Designing a nanobody against ribosomal protein uS8

The site on bacterial small ribosomal subunit protein uS8 poses a problem of mixed chemistry. Made largely of loops, it sets aromatic and aliphatic side chains beside amides and charges of both signs, so a binder must cover greasy surface without stranding polar groups. Structures and outcomes here are computed, and none has been tested by experiment.

The target sequence: MTDPIADMLTRLRNAVAVKKPEVVLPFSAVKFSIAKLLEAEHYIKKAEKIEITARPHIRVELKYENGRPALNHLKRISKPGQKIYVNKENVPRVLNGFGLAIVSTSKGIMSSQQARQDKVGGELMCEIW

The starting nanobody: QVQLVESGGGLVQAGDSLRLSCAASGRTSGDYIVGWFRQALGKEREFVAVIRWSDGNTYYTDSVKGRFTISRDNAKNTVYLQMNSLKPEDTAVYYCARSEWKKGELILRVSGYDYWGQGTQVTVSS

Co-folded model of the target and the binder:
């Protein structure tokens, strides 16, 4: 696997398509930061670090309302072979702010709203809506 | 509970303007979204525009962008839809809808909203 973030997004997309209650992923700090942003923005119920056979994993509890997932669209923007950067002036607004864009900055992984407030740019990782 | 009442519909000619109102009564505090949807004869109810009450942020479907403006009046607990440069294809029953604040695609869907008005007819003749 050469793009672990794309793998994470694909696993989440596939899980919601068959209405699974949860997904378990191998842990990484980047994946966990993304998952915690999804939780804070109410796209998932919960993200937690767990251990399975002494190896860390992320348990993502998926969120559904009236049979419809809260997590509908997950788009990988920056890829290892084609990275996409934004500066502090052009950080995107997904659905004019009703969605979520995730940026990897020198100050950490954050939402585009937080990046704008902190006046930093970085690598545009993915967009969620 | 919350009750929504639309008003301002009518029959107009292409190119005219109308302003629809959506007045809320009942429990009106908190952070919520108000959306406008429309349903033309023989079609499904479709998203038009949404506003977030706390900060006034808006989003529009492409076919009305630049022609319609959704706005709010905090003092009157009322949301407006200003419709300019009306076209015959804008003919529909217009509904306002309300839900607690949420993000993502659900704001574009009928199923994302808890409270609905009874609708107001807008007819645009050529």

Numbering runs sequentially along each chain, not by an antibody scheme. Every swap is in the binder, and each trial is compared with the baseline, the best design so far.

Trial 1 makes Ile33Thr in CDR1 and Ser111Lys in CDR3. Ile33 grazes target Phe98, and Ser111 grazes target Asn66 and Arg68. Predicted binding after these swaps is far weaker. No reliable pose emerges; a lysine near the target's arginine may be repelled, and threonine offers the ring less hydrocarbon.

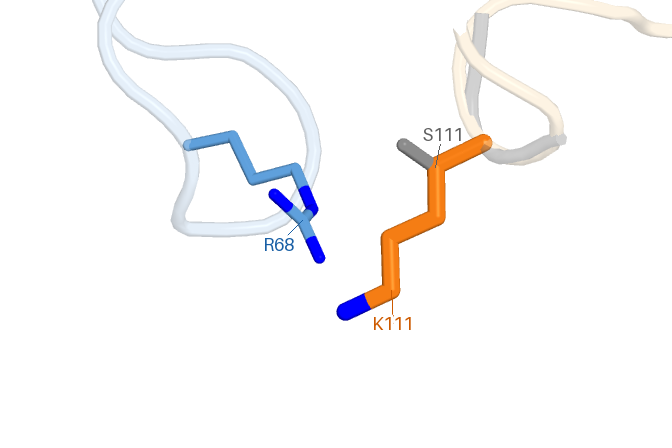
Ser111Lys overlaid on the baseline pose near target Arg68, with the old side chain gray, the new orange and the target blue. These views use one predicted model apiece and draw its polar contacts as dashes; only those that persist from model to model count as bonds in the text.

Trial 2 combines Arg52Leu, Asn57Gln and Tyr59Phe in CDR2 with Ser111Tyr. Arg52 rests on target Phe98, Asn57 hydrogen-bonds to target Asn96, Tyr59 covers target Leu95 and Phe98, and Ser111 is peripheral. The set is likely a major setback. The model cannot place the binder confidently, perhaps because even conservative changes disturb a closely fitted CDR2.

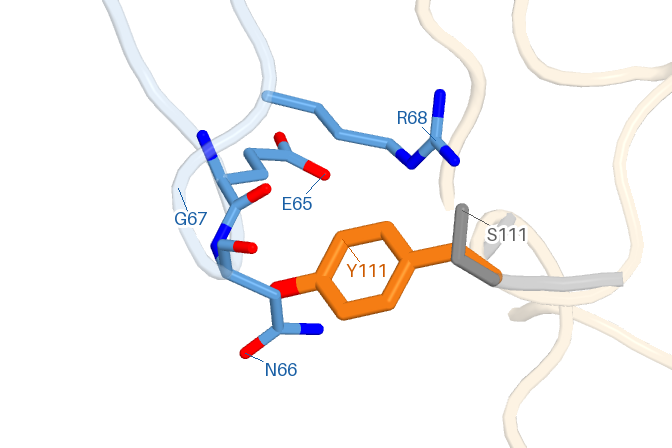
Ser111Tyr overlaid on the baseline pose near target Glu65, Asn66 and Arg68.

Trial 3 makes Asn57Leu and Tyr59Asn, replacing the partners of target Asn96 and of target Leu95 and Phe98. On assessment, the binder is predicted to underperform the baseline badly. Its pose is uncertain. Leucine's side chain cannot hydrogen-bond and asparagine is a poor hydrophobic cover, so both plausibly mismatch their neighbors.

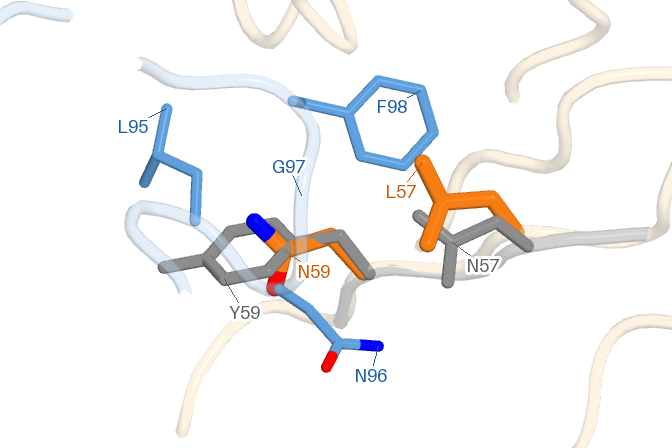
Tyr59Asn and Asn57Leu overlaid on the baseline pose beside target Leu95, Asn96 and Phe98.

Trial 4 pairs Tyr59Glu with Lys103Trp in CDR3. Tyr59 covers the hydrophobic patch, while Lys103 lies against target Glu41, Tyr43 and Phe98 and salt-bridges to Glu41. Bearing these swaps, the binder is expected to bind much less strongly. No dependable complex forms in the model. Charge against the patch or bulk at 103 could be responsible.

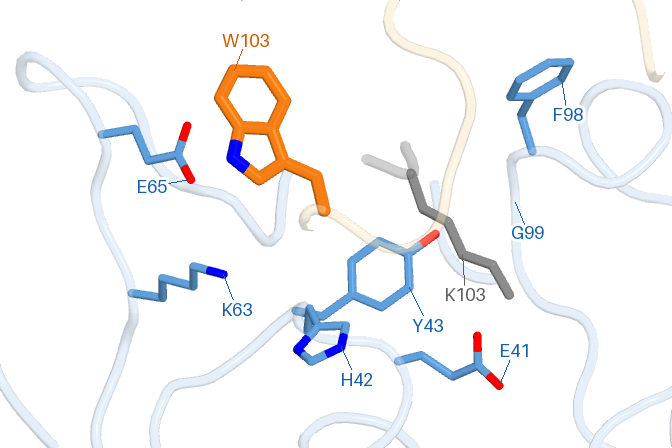
Lys103Trp overlaid on the baseline pose near target Glu41, Tyr43 and Phe98.

Trial 5 makes Lys102Ser and Leu106Gln in CDR3. Lys102 salt-bridges to target Glu65, and Leu106 leans on target Glu65 and Arg68. From what the model says, the pair likely enhances binding, and it becomes the baseline. Ser102 has no lasting contact, and Gln106 brushes target Arg68, Pro69 and Asn72. Binder Trp101 moves from target Phe98 to Glu65, Lys103 trades its Glu41 bridge and Phe98 contact for target His42, and Glu105 reaches target Trp129. Glutamine may suit these polar surroundings better, and the two lost salt bridges appear dispensable.

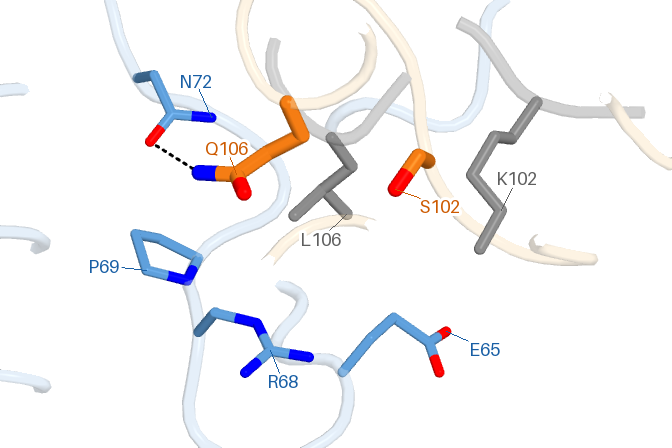
Leu106Gln and Lys102Ser near target Glu65, Arg68, Pro69 and Asn72.

Trial 6 introduces Ile33Leu, Lys103Pro, Glu105Leu and Ile107Leu. Ile33 skims target Phe98 and Ile107 packs against it; Lys103 touches target His42 and Tyr43; Glu105 hydrogen-bonds to target His73 and touches Trp129. With these swaps, the target is predicted to find the binder a tighter partner, and all four carry forward. The pose shifts. Leu33, Leu107 and Trp101 press on target Phe98, Pro103 keeps the lysine's partners, and Leu105 makes no steady contact. Binder Gly104 moves its backbone hydrogen bond from target Phe98 to Asn72, and Ser102 bonds to target Glu65. Fuller enclosure of Phe98 and a proline-stiffened loop may both help.

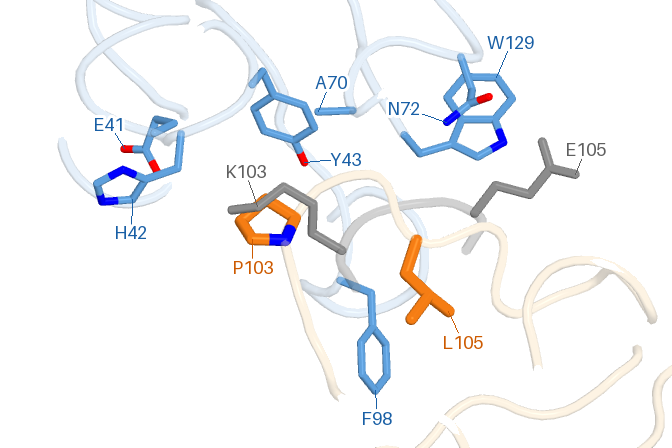
Lys103Pro and Glu105Leu near target His42, Tyr43, Asn72 and Trp129.

Trial 7 makes Arg52Leu, Asn57His, Gln106Thr and Tyr113Glu. Arg52 and Asn57 touch target Phe98, and Asn57 still bonds to Asn96. Gln106 now lies on target Asn72 and hydrogen-bonds to His73, while CDR3's Tyr113 grazes target Arg68. Computed binding after these swaps is far weaker. No convincing pose remains, possibly because two well-placed amides go at once.

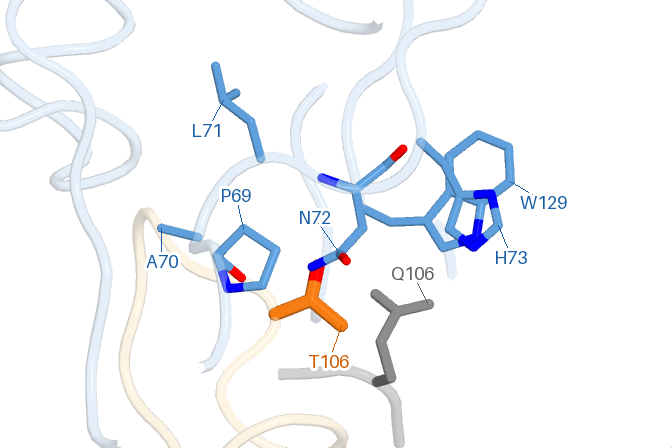
Gln106Thr overlaid on the baseline pose near target Asn72, His73 and Trp129.

Trial 8 makes Gly30Ser in CDR1 and Arg109Glu in CDR3, where neither residue holds a steady target contact. The pair is likely an improvement and joins the baseline. Neither new residue gains a contact, and binder Ser102 loses its bond to target Glu65, so contacts do not explain the gain. Arg109 sat near target Arg68 in the starting design, which makes a longer-range charge effect conceivable.

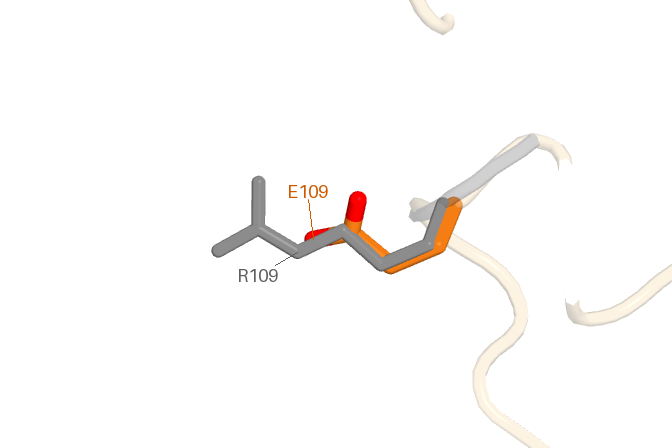
Arg109Glu, with no target residue close enough to draw.

Trial 9 combines Ser30Gly, Gln106Gly, Leu107Phe and Ser111Asn. Ser30 has no partner, Gln106 engages target Asn72 and His73, Leu107 meets target Phe98, and the Ser111 backbone now bonds to target Arg68. Assessed in the model, the binder falls far below the baseline. Phe107 adds target Leu95, Asn111 keeps the backbone bond and Ser102 regains target Glu65, but Gly106 only brushes Asn72. Losing the His73 bond and loosening the loop may outweigh the additions.

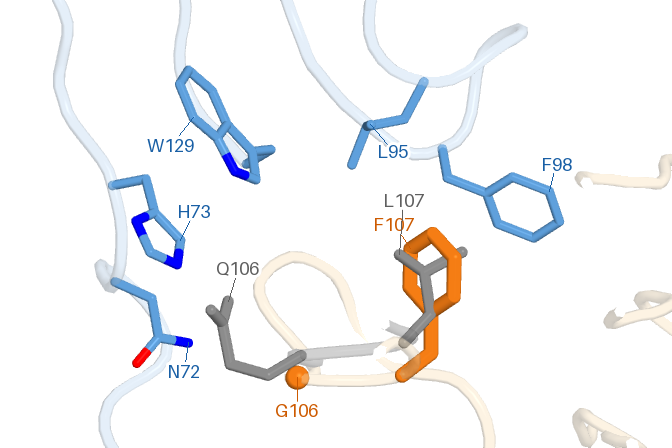
Leu107Phe and Gln106Gly near target Asn72, His73, Leu95 and Phe98.

Trial 10 makes Arg52Asn and Pro103Trp. Arg52 lies on target Phe98, and Pro103 on target His42 and Tyr43. So altered, the binder is predicted to bind much less strongly. Its placement is unresolved. Asparagine may be too short to cover the ring, and tryptophan again may be too bulky at 103.

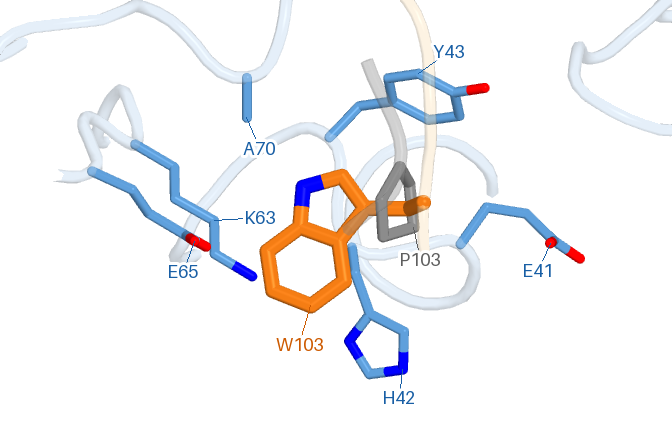
Pro103Trp near target Glu41, His42 and Tyr43.

Trial 11 makes Gln106Gly, Leu107Phe, Val110Ala and Ser111Tyr. Gln106, Leu107 and Ser111 engage target Asn72 and His73, Phe98, and Arg68 respectively; Val110 has no steady partner. The model suggests that these swaps greatly diminish binding. Phe107 again covers target Leu95 and Phe98, Tyr111 packs against target Arg68 without the backbone bond, and Gly106 and Ala110 hold no contact. Extra aromatic packing apparently does not repay the lost hydrogen bonds, though Phe107 could itself be a cost.

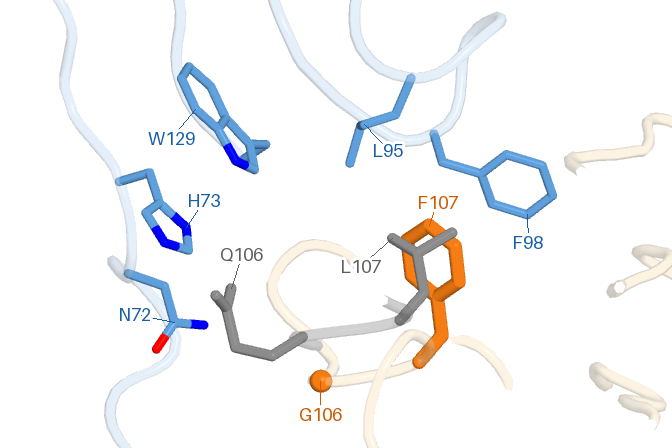
Leu107Phe and Gln106Gly beside target His73, Leu95, Phe98 and Trp129.

Trial 12 introduces Leu33Tyr, Tyr59His, Leu107Phe and Asp114Glu. Leu33, Tyr59 and Leu107 surround target Phe98, and CDR3's Asp114 salt-bridges to target Arg68. If these swaps are built in, the target is expected to find a far looser partner. The model settles on no pose; two larger rings may crowd Phe98 while histidine covers it less well.

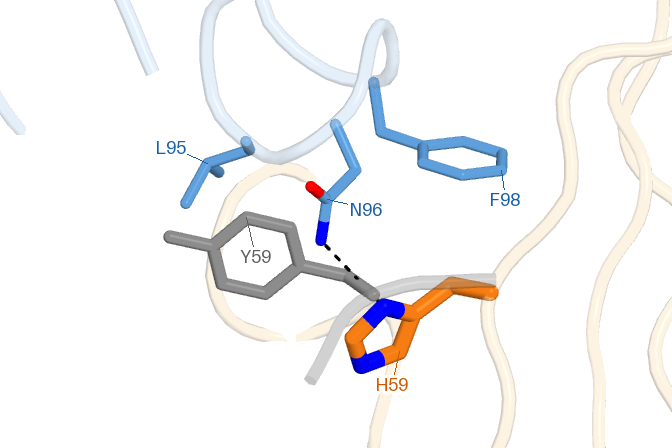
Tyr59His near target Leu95, Asn96 and Phe98.

Trial 13 makes Asp55Gly in CDR2, along with Asn57Ser, Gln106Leu and Glu109Ser. Asp55 and Glu109 lack steady contacts, whereas Asn57 bonds to target Asn96 and Gln106 to target His73. Predicted binding afterward is much weaker. There is no trustworthy pose, and as in trial 7, removing both amides is a plausible cause.

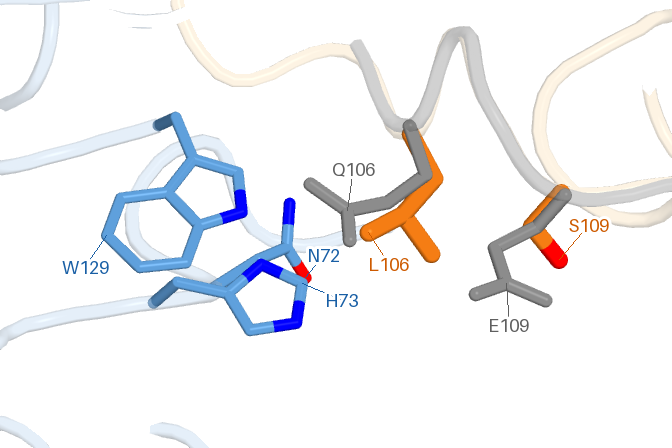
Gln106Leu and Glu109Ser, with target Asn72, His73 and Trp129.

Trial 14 pairs Leu105Phe with Gln106Leu. Leu105 has no lasting partner, and Gln106 engages target Asn72 and His73. The pair is likely a setback. Phe105 finds no contact, and Leu106 keeps the packing on Asn72 but cannot bond to His73. This is the cleanest hint that the glutamine's polar tip matters, although Phe105 may share the cost.

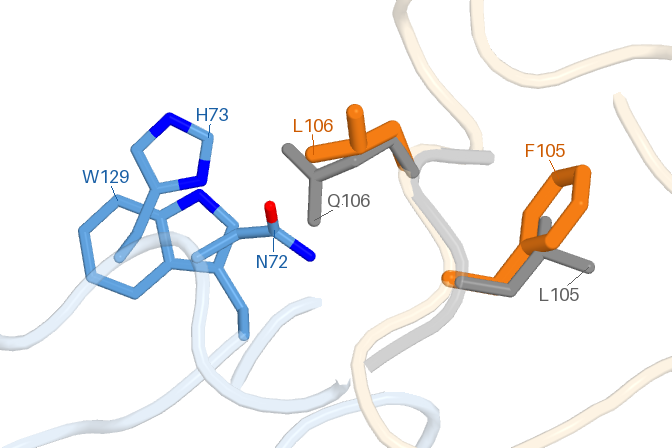
Gln106Leu and Leu105Phe near target Asn72, His73 and Trp129.

Trial 15 combines Tyr59Leu, Ser99Thr, Gly104Tyr and Asp114Glu. Tyr59 covers target Leu95 and Phe98. In CDR3, Ser99 grazes target Arg68, Asp114 salt-bridges to it, and the Gly104 backbone bonds to target Asn72. On assessment, the binder is predicted to trail the baseline widely. No firm pose results, perhaps because a ring at 104 distorts the loop or leucine fits poorly at 59.

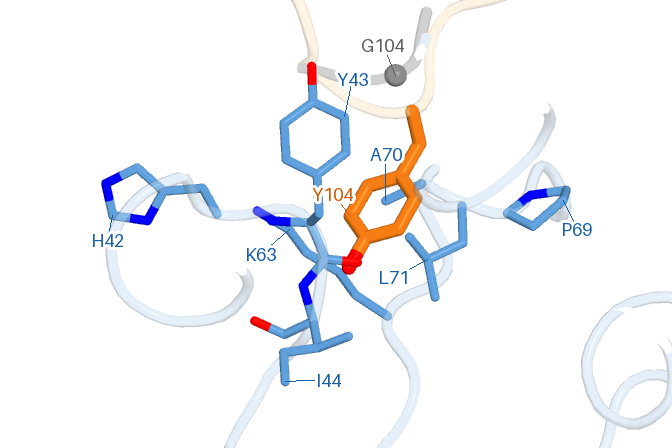
Gly104Tyr overlaid on the baseline pose near target His42, Tyr43, Lys63 and Ala70.

Trial 16 makes Gly104Glu and Leu107Ile, whose old residues bond to target Asn72 and pack against target Phe98 respectively. Carrying these swaps, the binder is modelled to bind far less strongly. Glu104 touches target His42, Tyr43 and Ala70 and salt-bridges to Lys63, while Ile107 and binder Leu108 reach target Leu95. Binder Pro103 trades packing on target Tyr43 for a backbone bond, and Gln106 switches its bond from target His73 to Asn72. A side chain at 104 may force a poorer loop arrangement despite the new contacts.

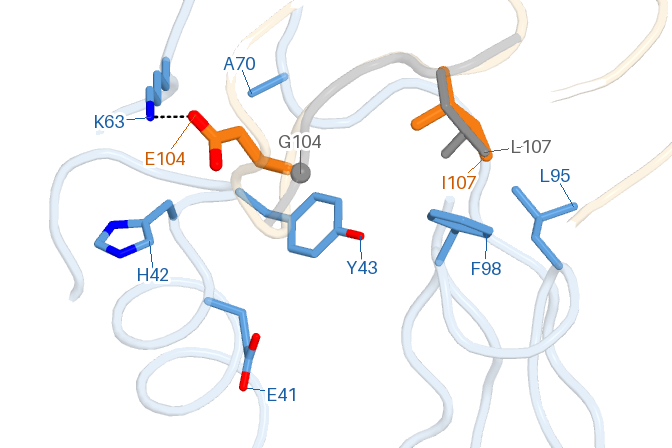
Gly104Glu and Leu107Ile, with the old binder overlaid on the new pose, near target Tyr43, Lys63, Leu95 and Phe98.

The best design is the one from trial 8, carrying Gly30Ser, Ile33Leu, Lys102Ser, Lys103Pro, Glu105Leu, Leu106Gln, Ile107Leu and Arg109Glu. It is predicted to bind far better than the start, with a confidently modelled interface.

Its sequence: QVQLVESGGGLVQAGDSLRLSCAASGRTSSDYLVGWFRQALGKEREFVAVIRWSDGNTYYTDSVKGRFTISRDNAKNTVYLQMNSLKPEDTAVYYCARSEWSPGLQLLEVSGYDYWGQGTQVTVSS

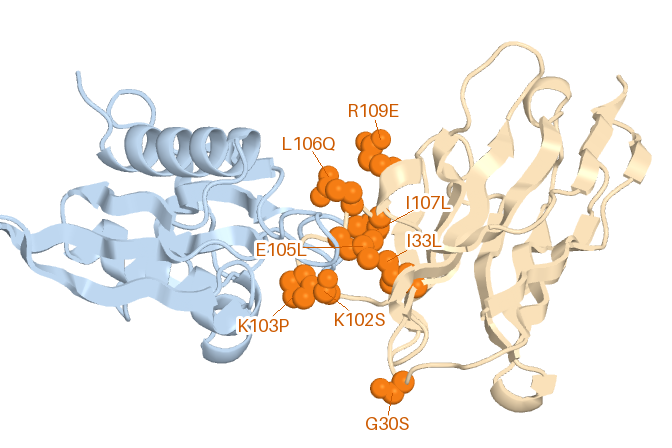
The final complex, with the target pale blue, the binder pale orange and side chains that differ from the start as orange spheres.

The predictions favor enclosing target Phe98 with binder Leu33, Val50, Arg52, Tyr59, Trp101 and Leu107, combining moderate aliphatic side chains with the existing aromatics. Binder Asn57 and the Thr58 backbone secure target Asn96 alongside. In CDR3, they favor compact proline at 103 against target His42 and Tyr43, glycine at 104 for its backbone bond to target Asn72, and glutamine at 106 to reach target His73. Target Arg68 is met by the binder's Ser111 backbone and acidic Asp114.

The predictions disfavor changing binder Arg52, Asn57 or Tyr59, since every variant that does so loses its pose. They also disfavor tryptophan at 103, a large side chain at 104, phenylalanine at 107 and losing the amide at 106. Every trial bundles swaps, so these preferences are inferences, but added contacts and salt bridges repeatedly prove a poor guide to predicted binding.